# Side-chain recognition between a minibinder and FlgN

The target was the flagellar protein FlgN from Spartinivicinus.

Target sequence: MINQTLQHQLSTDITTLGQLTELLEKEQHALRDRDLDQLHQLLTIKNDCLNRLGQTAQHRSEALKQAGFTPNDEGLEQWLQTLPPPQQVESRKYWQTVKSHLAYCQTLNEINGCVLNRLQQTLHQLLTIYRGQSQASIKLYGAQGDTSAYQDSHILGTA

Starting binder sequence: SAEEIAKETLEDAKEFIEEIKENPGSKDLIKEIFFVFYLMYVLLASFPEAKEYNDEFGKALEELKELIEEIEEEEEEEQ

Predicted starting complex, target first:
Amino acid sequence: MINQTLQHQLSTDITTLGQLTELLEKEQHALRDRDLDQLHQLLTIKNDCLNRLGQTAQHRSEALKQAGFTPNDEGLEQWLQTLPPPQQVESRKYWQTVKSHLAYCQTLNEINGCVLNRLQQTLHQLLTIYRGQSQASIKLYGAQGDTSAYQDSHILGTA
Amino acid sequence: SAEEIAKETLEDAKEFIEEIKENPGSKDLIKEIFFVFYLMYVLLASFPEAKEYNDEFGKALEELKELIEEIEEEEEEEQ
């Protein structure tokens, strides 16, 4: 039944989005702590959550299309309008909960976007420093033939 | 955008790998740069629009990790 299928998928998404929200919060803590093992573990779980959300979104779109609705969130709103009042009230609660979780996940992901921009600035600064030290080493490289003797500590000490 | 950052970061990683292969510089800086690359890789996974570039970036990071391990093995043999 299309109505039972869509209600089940909304309930499943509530669970998966709740898991994703908790994961994103843990990820932010692991980033601050520079905990690579935790970040790696969380990444696996995040990918699983995203895959499950993708699967339910695909099944939802197909169910909406087969029922004659637009196969997207707007079609879901159109489907809700067709339901008898008791079913419509219940299904709107599930949909509102999904939307609330999505909005919070989007807020957490905006914070990640800000962190991502800052990391890119840090990356470019480190690359500049790395390349500057390598150029200083190259200046003496051809004359001596032993670059390890001229690496960072020797050249920096004479500059 | 996350897509643009992923594209640029992938190109940065490829260039960095080639620079290390030609003439390795400071090992401490190489490790710190790898750490920053890895943090960006983890965060980019949350942005679907970056997926294709970030998948390739992950492959580049595996290659970089192998290069770092080679450099560390050479140091241990010189003890």

All structures came from modelling, and every effect on binding was predicted from those models rather than measured.

## 1. Val36 to Thr

Changing Val36 to Thr in the binder's second helix was predicted to be tolerated. Threonine, similar in shape to valine, still rested against target Leu119 and Leu123, apparently accommodating its hydroxyl group without gain. The parent sequence was retained.

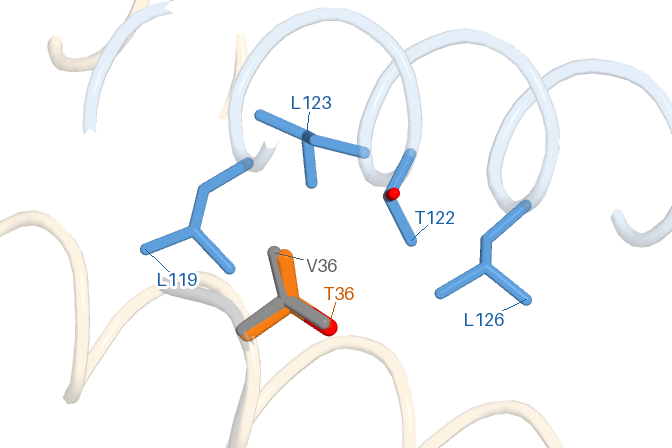
Binder Val36 to Thr beside target Leu119 and Leu123, with the old side chain gray, the new one orange and the target's residues blue. Dashes in these pictures mark polar contacts in a single prediction; the description keeps to bonds found in a majority of the models.

## 2. Ile5 to Val, Phe35 to Glu and Glu76 to Ala

The calculation favored the mutant combining Ile5 to Val, Phe35 to Glu and Glu76 to Ala. In the binder's first helix, Val5 preserved the contacts with target Leu116 and Gln120, while position 76, in the third helix, had no lasting target contact before or after. Phe35, in the second helix, had lain against target Arg34 and Leu36; glutamate kept the leucine contact and formed a salt bridge with the arginine. That charge pairing was a plausible source of the gain, although it was not tested alone. This mutant became the parent sequence.

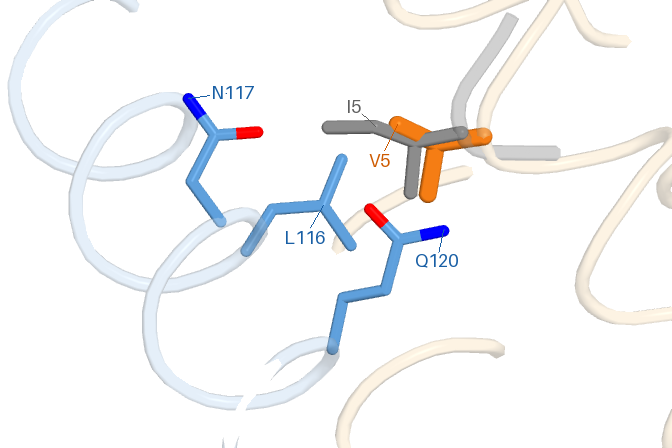
Binder Ile5 to Val beside target Leu116, Asn117 and Gln120.

## 3. Glu19 to Val, Gly25 to Asp and Leu29 to Trp

Together, Glu19 to Val, Gly25 to Asp and Leu29 to Trp were computed to be neutral. Binder position 19, in the first helix, traded a salt bridge to target Arg131 for contact with target Tyr130. In the binder's adjoining loop, Asp25 kept the backbone hydrogen bond to that tyrosine. Trp29, in the second helix, left the tyrosine, stayed against target Ile129 and reached target Leu126 and Gln133. Gains and losses may have cancelled, and the parent sequence stood.

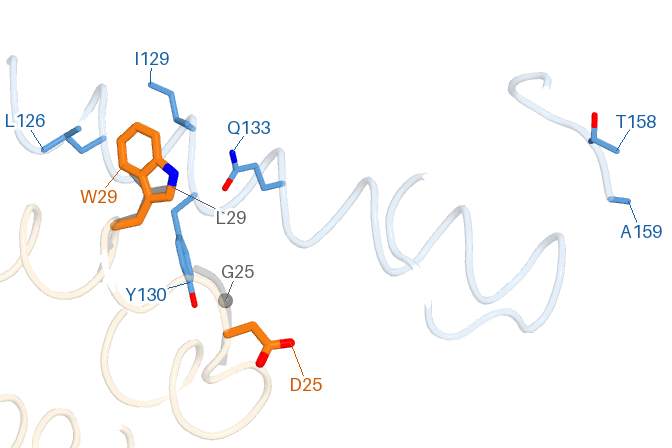
Binder Leu29 to Trp and Gly25 to Asp near target Leu126, Ile129, Tyr130 and Gln133.

## 4. Glu19 to Asp, Phe37 to Val and Leu43 to Lys

The mutations Glu19 to Asp, Phe37 to Val and Leu43 to Lys were jointly predicted to be severely damaging, and were dropped. Binder Asp19 still paired with target Arg131, and binder Val37 still met target Leu123. Binder Leu43, late in the second helix, had nestled among target Leu31, Asn112, Val115 and Leu116. Lysine lost the Leu31 contact, and nearby backbone hydrogen bonds to target Lys46 and Asn109 disappeared. A charge in this largely nonpolar pocket was the likeliest cause, though the smaller side chain at 37 may have contributed.

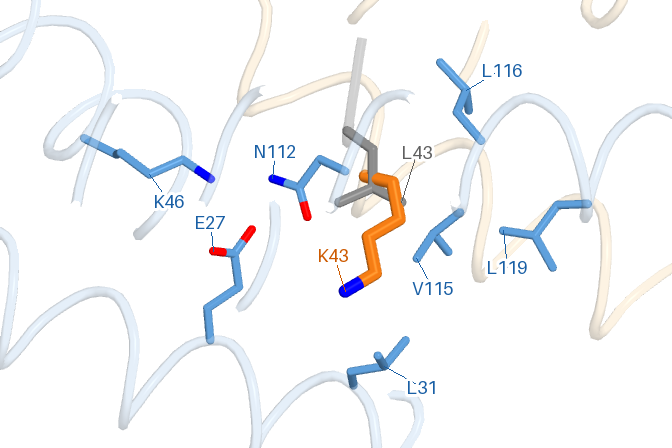
Binder Leu43 to Lys among target Leu31, Asn112, Val115 and Leu116.

## 5. Phe16 to Tyr, Glu19 to Asn and Asn23 to Trp

Phe16 to Tyr, Glu19 to Asn and Asn23 to Trp were predicted to be tolerated as a set. Tyr16 kept the binder's first helix against target Leu127 and Tyr130. Binder Asn19 gave up the salt bridge to target Arg131, and both it and the loop residue Trp23 made backbone hydrogen bonds with the target tyrosine. The tryptophan also reached target Ser134, but binder Gly25, Ile30 and Ile33 lost their tyrosine contacts. This reshuffling did not displace the parent sequence.

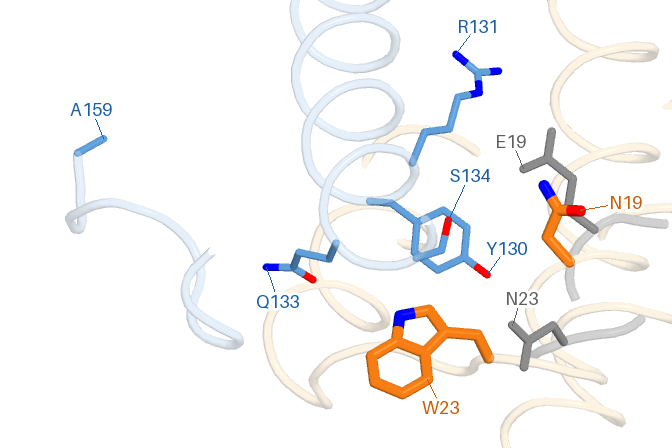
Binder Asn23 to Trp and Glu19 to Asn near target Tyr130, Arg131 and Ser134.

## 6. Glu8 to Asp

The calculation was indifferent to Glu8 to Asp in the binder's first helix. Glutamate had hydrogen-bonded to target Gln120, which the shorter aspartate only grazed. The bond probably contributed little, as is common where water competes for polar groups. Glu8 was kept.

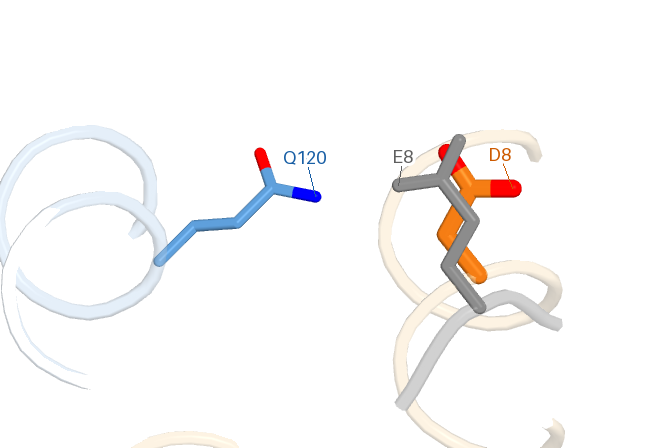
Binder Glu8 to Asp opposite target Gln120.

## 7. Ile30 to Trp

Ile30 to Trp, early in the binder's second helix, was computed to be neutral. Both side chains leaned on target Tyr130, and binder Asn23 gained a backbone hydrogen bond to it. The larger ring found no additional partner, perhaps explaining the lack of benefit. The mutation was not adopted.

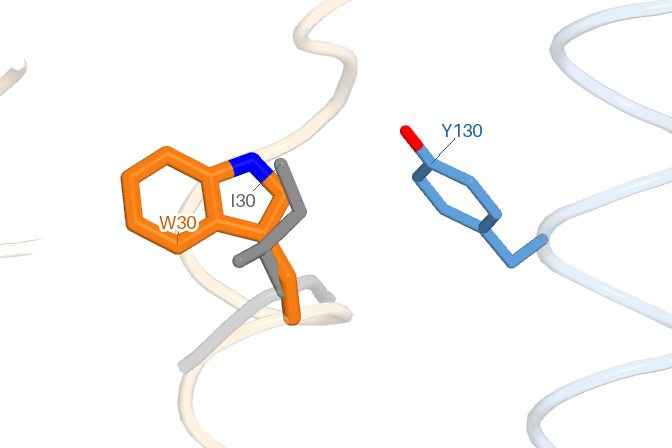
Binder Ile30 to Trp beside target Tyr130.

## 8. Phe16 to Trp

Enlarging binder Phe16 to Trp was neither favored nor disfavored. Tryptophan covered the same target residues, Leu127 and Tyr130. Around that tyrosine, binder Glu19 and Asn23 gained contacts while Gly25 and Ile30 lost theirs. The site seemed to accept aromatic rings of different sizes, and Phe16 stayed.

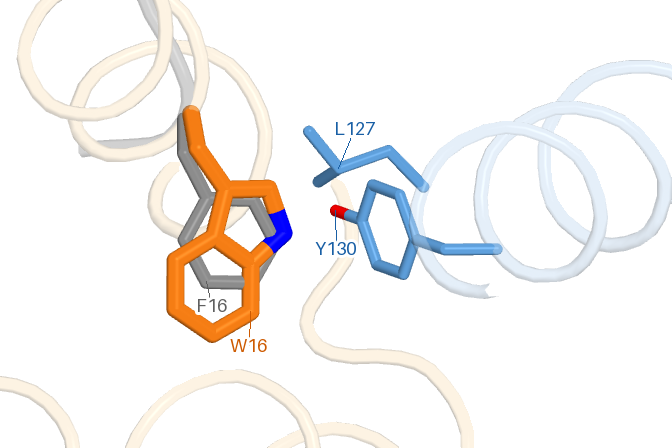
Binder Phe16 to Trp against target Leu127 and Tyr130.

## 9. Glu8 to Ala, Pro24 to Ile and Leu43 to Met

A mutant bearing Glu8 to Ala, Pro24 to Ile and Leu43 to Met was disfavored by the calculation and set aside. Binder Ala8 lost the hydrogen bond to target Gln120. In the binder's loop, Ile24 gained a backbone hydrogen bond to target Tyr130 as Gly25 lost one. Binder Met43 kept target Leu31, Asn112 and Val115 but lost Leu116. Since Asp8 had shed its bond harmlessly, a poorer pocket fit or the removal of the rigid proline seemed the likelier cause.

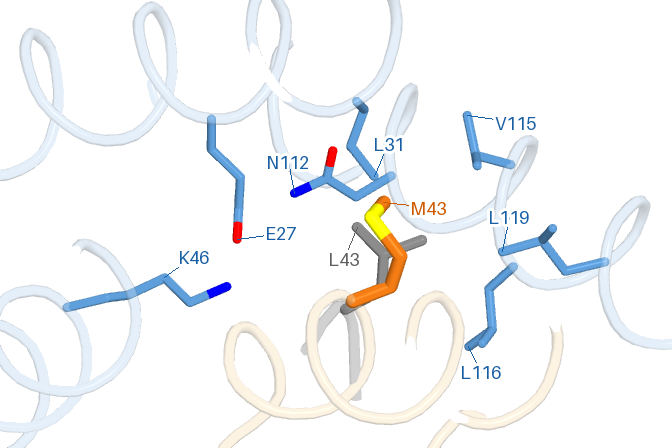
Binder Leu43 to Met among target Leu31, Asn112, Val115 and Leu116.

## 10. Glu15 to Trp, Glu35 to Tyr and Ser46 to Met

Combining Glu15 to Trp, Glu35 to Tyr and Ser46 to Met was computed to be unfavorable. Binder Trp15 and Tyr35 lay against target Arg131 and Arg34, respectively, where glutamates had formed salt bridges, and binder Glu19 also lost its bridge. Met46, at the end of the binder's second helix, reached target Leu24 but gave up serine's hydrogen bond to target Lys46. The added nonpolar contact apparently could not repay these polar losses, and the parent sequence remained.

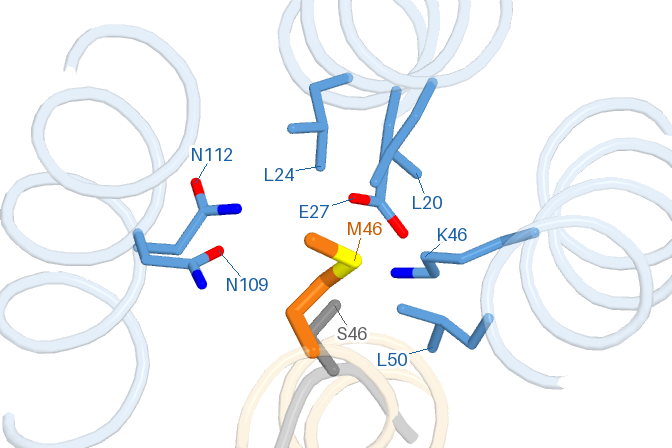
Binder Ser46 to Met near target Leu24, Lys46 and Asn109.

## 11. Ala45 to His

Ala45 to His, near the end of the binder's second helix, was predicted to be advantageous. Alanine had only skimmed target Leu43, Lys46, Asn47 and Leu50. Histidine settled against target Leu43, as did binder Val42, although binder Leu39 lost contact with target Leu36. The ring probably covered nonpolar surface that a methyl group could scarcely reach, while remaining compatible with polar neighbors. His45 joined the parent sequence.

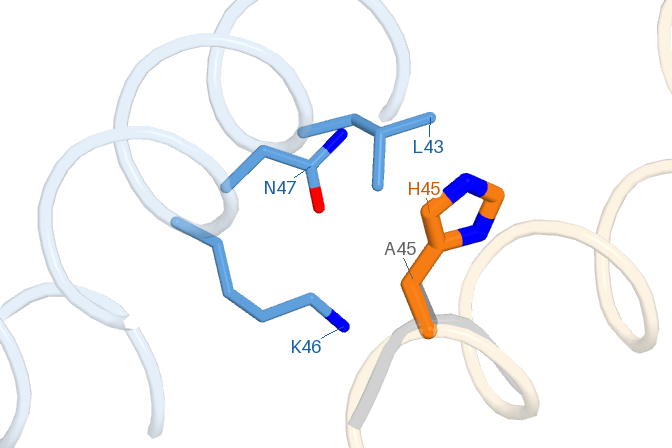
Binder Ala45 to His beside target Leu43, Lys46 and Asn47.

## 12. Leu39 to Ile, Val42 to Met and Leu43 to Val

The calculation strongly disfavored Leu39 to Ile, Val42 to Met and Leu43 to Val, made together in the binder's second helix. Binder Ile39 exchanged target Leu31 and Arg34 for Leu36 and Leu39, while binder Met42 exchanged target Glu27 and Leu43 for His40. The shorter binder Val43 no longer reached target Asn112 or Val115, and binder Glu35 lost its salt bridge. All the replacements were hydrophobic, suggesting that shape mattered here too. None was kept.

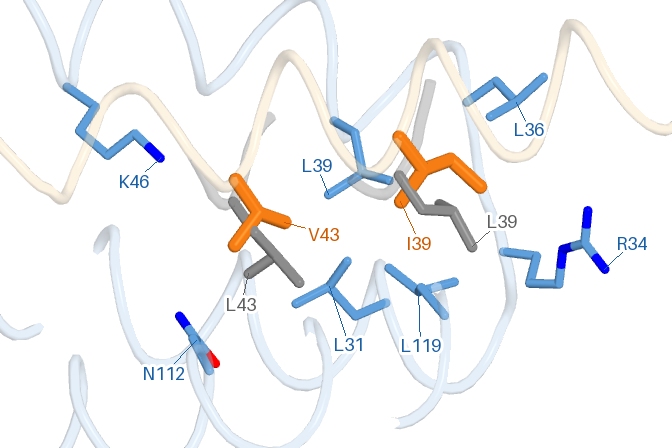
Binder Leu43 to Val and Leu39 to Ile near target Leu31, Arg34, Leu36, Leu39, Asn112 and Leu119.

## 13. Leu43 to Ser

On its own, binder Leu43 to Ser was predicted to be highly damaging. Serine lost target Leu31 and Asn112 and merely brushed Val115, Leu116 and Leu119. Backbone hydrogen bonds from binder Val42 and Ser46 to target Lys46 and Asn109 also vanished, as they had with lysine. The leucine evidently mattered in its own right, probably by filling the pocket and seating this end of the helix, and it was retained.

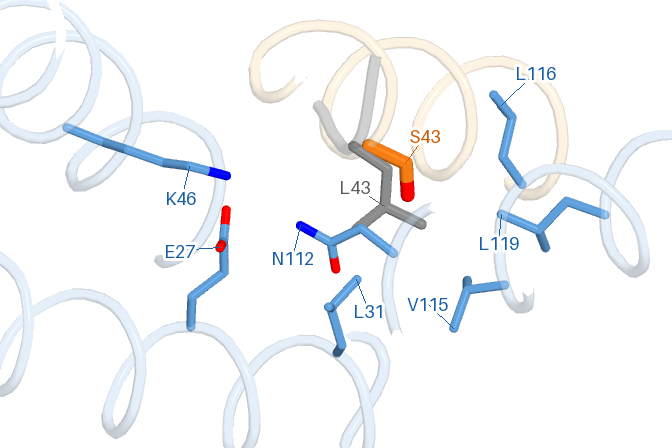
Binder Leu43 to Ser among target Leu31, Asn112, Val115, Leu116 and Leu119.

## 14. Glu32 to Ala

Trimming Glu32 to Ala in the binder's second helix was predicted to be tolerated. It removed a salt bridge to target Arg34 and most of the contact with target Leu126. Binder Glu35 still paired with that arginine, which may have made Glu32 dispensable. The parent sequence was unchanged.

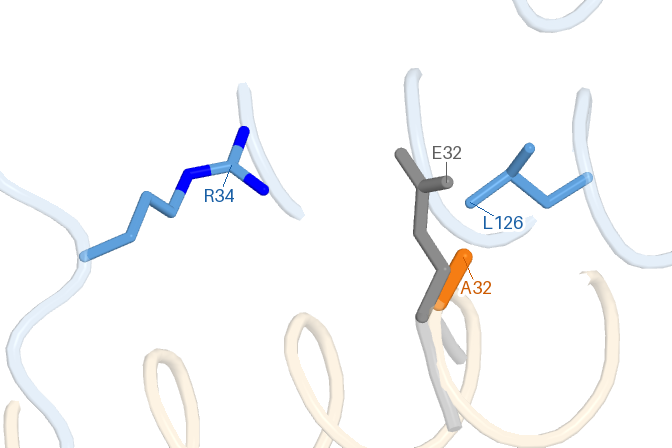
Binder Glu32 to Ala near target Arg34 and Leu126.

## 15. Glu35 to Tyr

Binder Glu35 to Tyr, made alone, was computed to be unfavorable. Tyrosine touched target Arg34 and Leu36 but could not form the salt bridge. Binder Leu39, Val42 and Leu43 also lost contact with target Arg34, Leu43 and Leu31, respectively. This supported the inference that a carboxylate suited the site better than an aromatic ring, and Glu35 stayed.

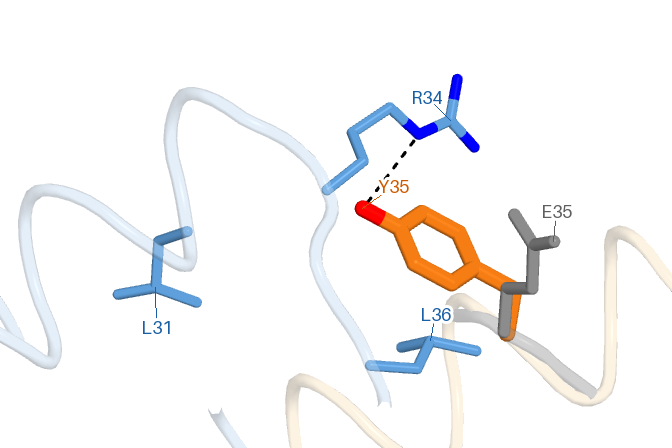
Binder Glu35 to Tyr beside target Leu31, Arg34 and Leu36.

## 16. Glu19 to Trp, Pro24 to Ile and Glu32 to Ile

The binder mutations Glu19 to Trp, Pro24 to Ile and Glu32 to Ile were together strongly disfavored by the calculation, and were discarded. They removed glutamates that had paired with target Arg131 and Arg34, along with a loop proline. The mutant could not be placed reliably on the target, so no new contacts could explain the result. Each salt bridge had previously been lost without a net penalty, whereas Ile24 had also appeared in an unfavorable mutant.

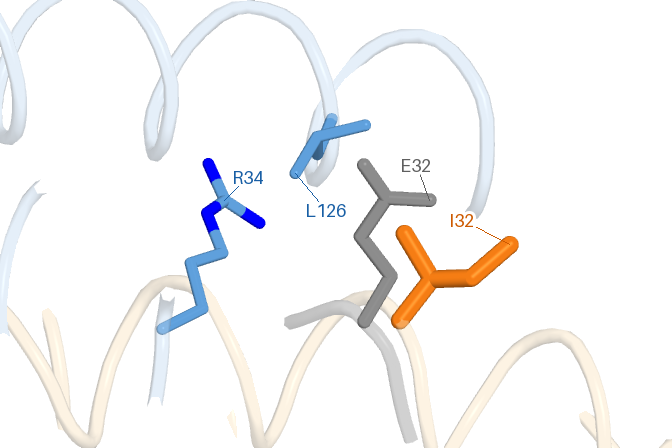
Binder Glu32 to Ile near target Arg34 and Leu126, with the mutant laid onto the parent sequence's pose.

## 17. Glu19 to Asp, Glu35 to Tyr and Phe47 to Thr

With Glu19 to Asp, Glu35 to Tyr and Phe47 to Thr, the binder was computed to be far less favorable. Its Asp19 preserved the bridge to target Arg131, while its Tyr35 again lacked the one to target Arg34. Phe47, in the loop after the binder's second helix, had covered target Asn109, Asn112 and Gly113; threonine made no lasting contact. The penalty exceeded that of Tyr35 alone, pointing to the missing ring, although Asp19 could not be excluded. The parent sequence was kept.

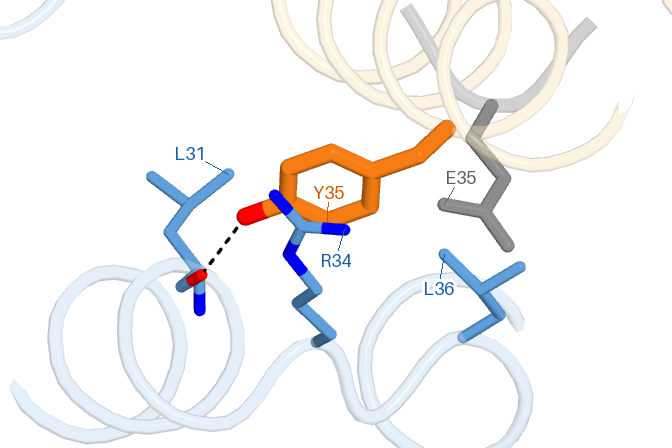
Binder Glu35 to Tyr near target Leu31, Arg34 and Leu36.

## 18. Ser46 to Tyr

Binder Ser46 to Tyr was predicted to be damaging and was not adopted. Tyrosine spread across target Leu24, Glu27, Lys46, Leu50 and Asn109 and hydrogen-bonded to Glu27. However, serine's hydrogen bond to target Lys46 and its backbone bond to target Asn109 were lost, as was the contact of binder Val42 with target Leu43. As with methionine, a larger side chain may have disturbed a position suited to a small polar one.

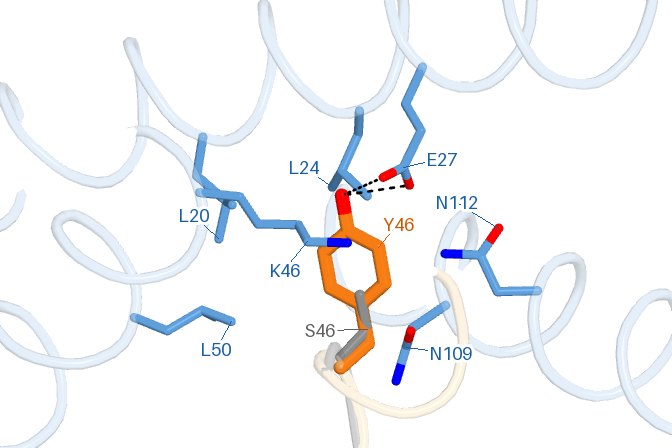
Binder Ser46 to Tyr among target Leu24, Glu27, Lys46, Leu50 and Asn109.

## The resulting binder

The best design was mutant 11, which carried Ile5 to Val, Phe35 to Glu, Ala45 to His and Glu76 to Ala. The calculation strongly favored it over the starting binder and modelled its interface with confidence.

Final binder sequence: SAEEVAKETLEDAKEFIEEIKENPGSKDLIKEIFEVFYLMYVLLHSFPEAKEYNDEFGKALEELKELIEEIEEEEAEEQ

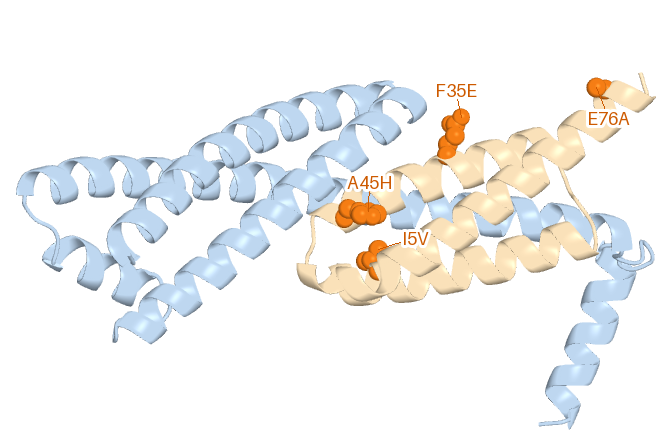
The final complex, with the target pale blue, the binder pale orange and the side chains that differ from the start as orange spheres.

## What the predictions favored against FlgN

The binder's second helix carried most of the modelled interface. The predictions favored leucine at binder position 43, in the pocket of target Leu31, Asn112, Val115 and Leu116; every mutant that replaced it was disfavored. They also favored glutamate at binder position 35 opposite target Arg34, histidine at 45 against target Leu43, and a small hydrogen-bonding serine at 46 beside target Lys46. Support for the binder's Phe47, Leu39 and Val42 came only from combined mutations.

Binder positions 16, 29 and 30, around target Tyr130, accepted larger aromatic side chains without predicted gain, and the polar contacts of binder positions 8, 19 and 32 appeared individually expendable. The changes to avoid in the binder were a small or charged residue at 43, an aromatic ring at 35, bulk at 46 and, less certainly, loss of Phe47 or Pro24.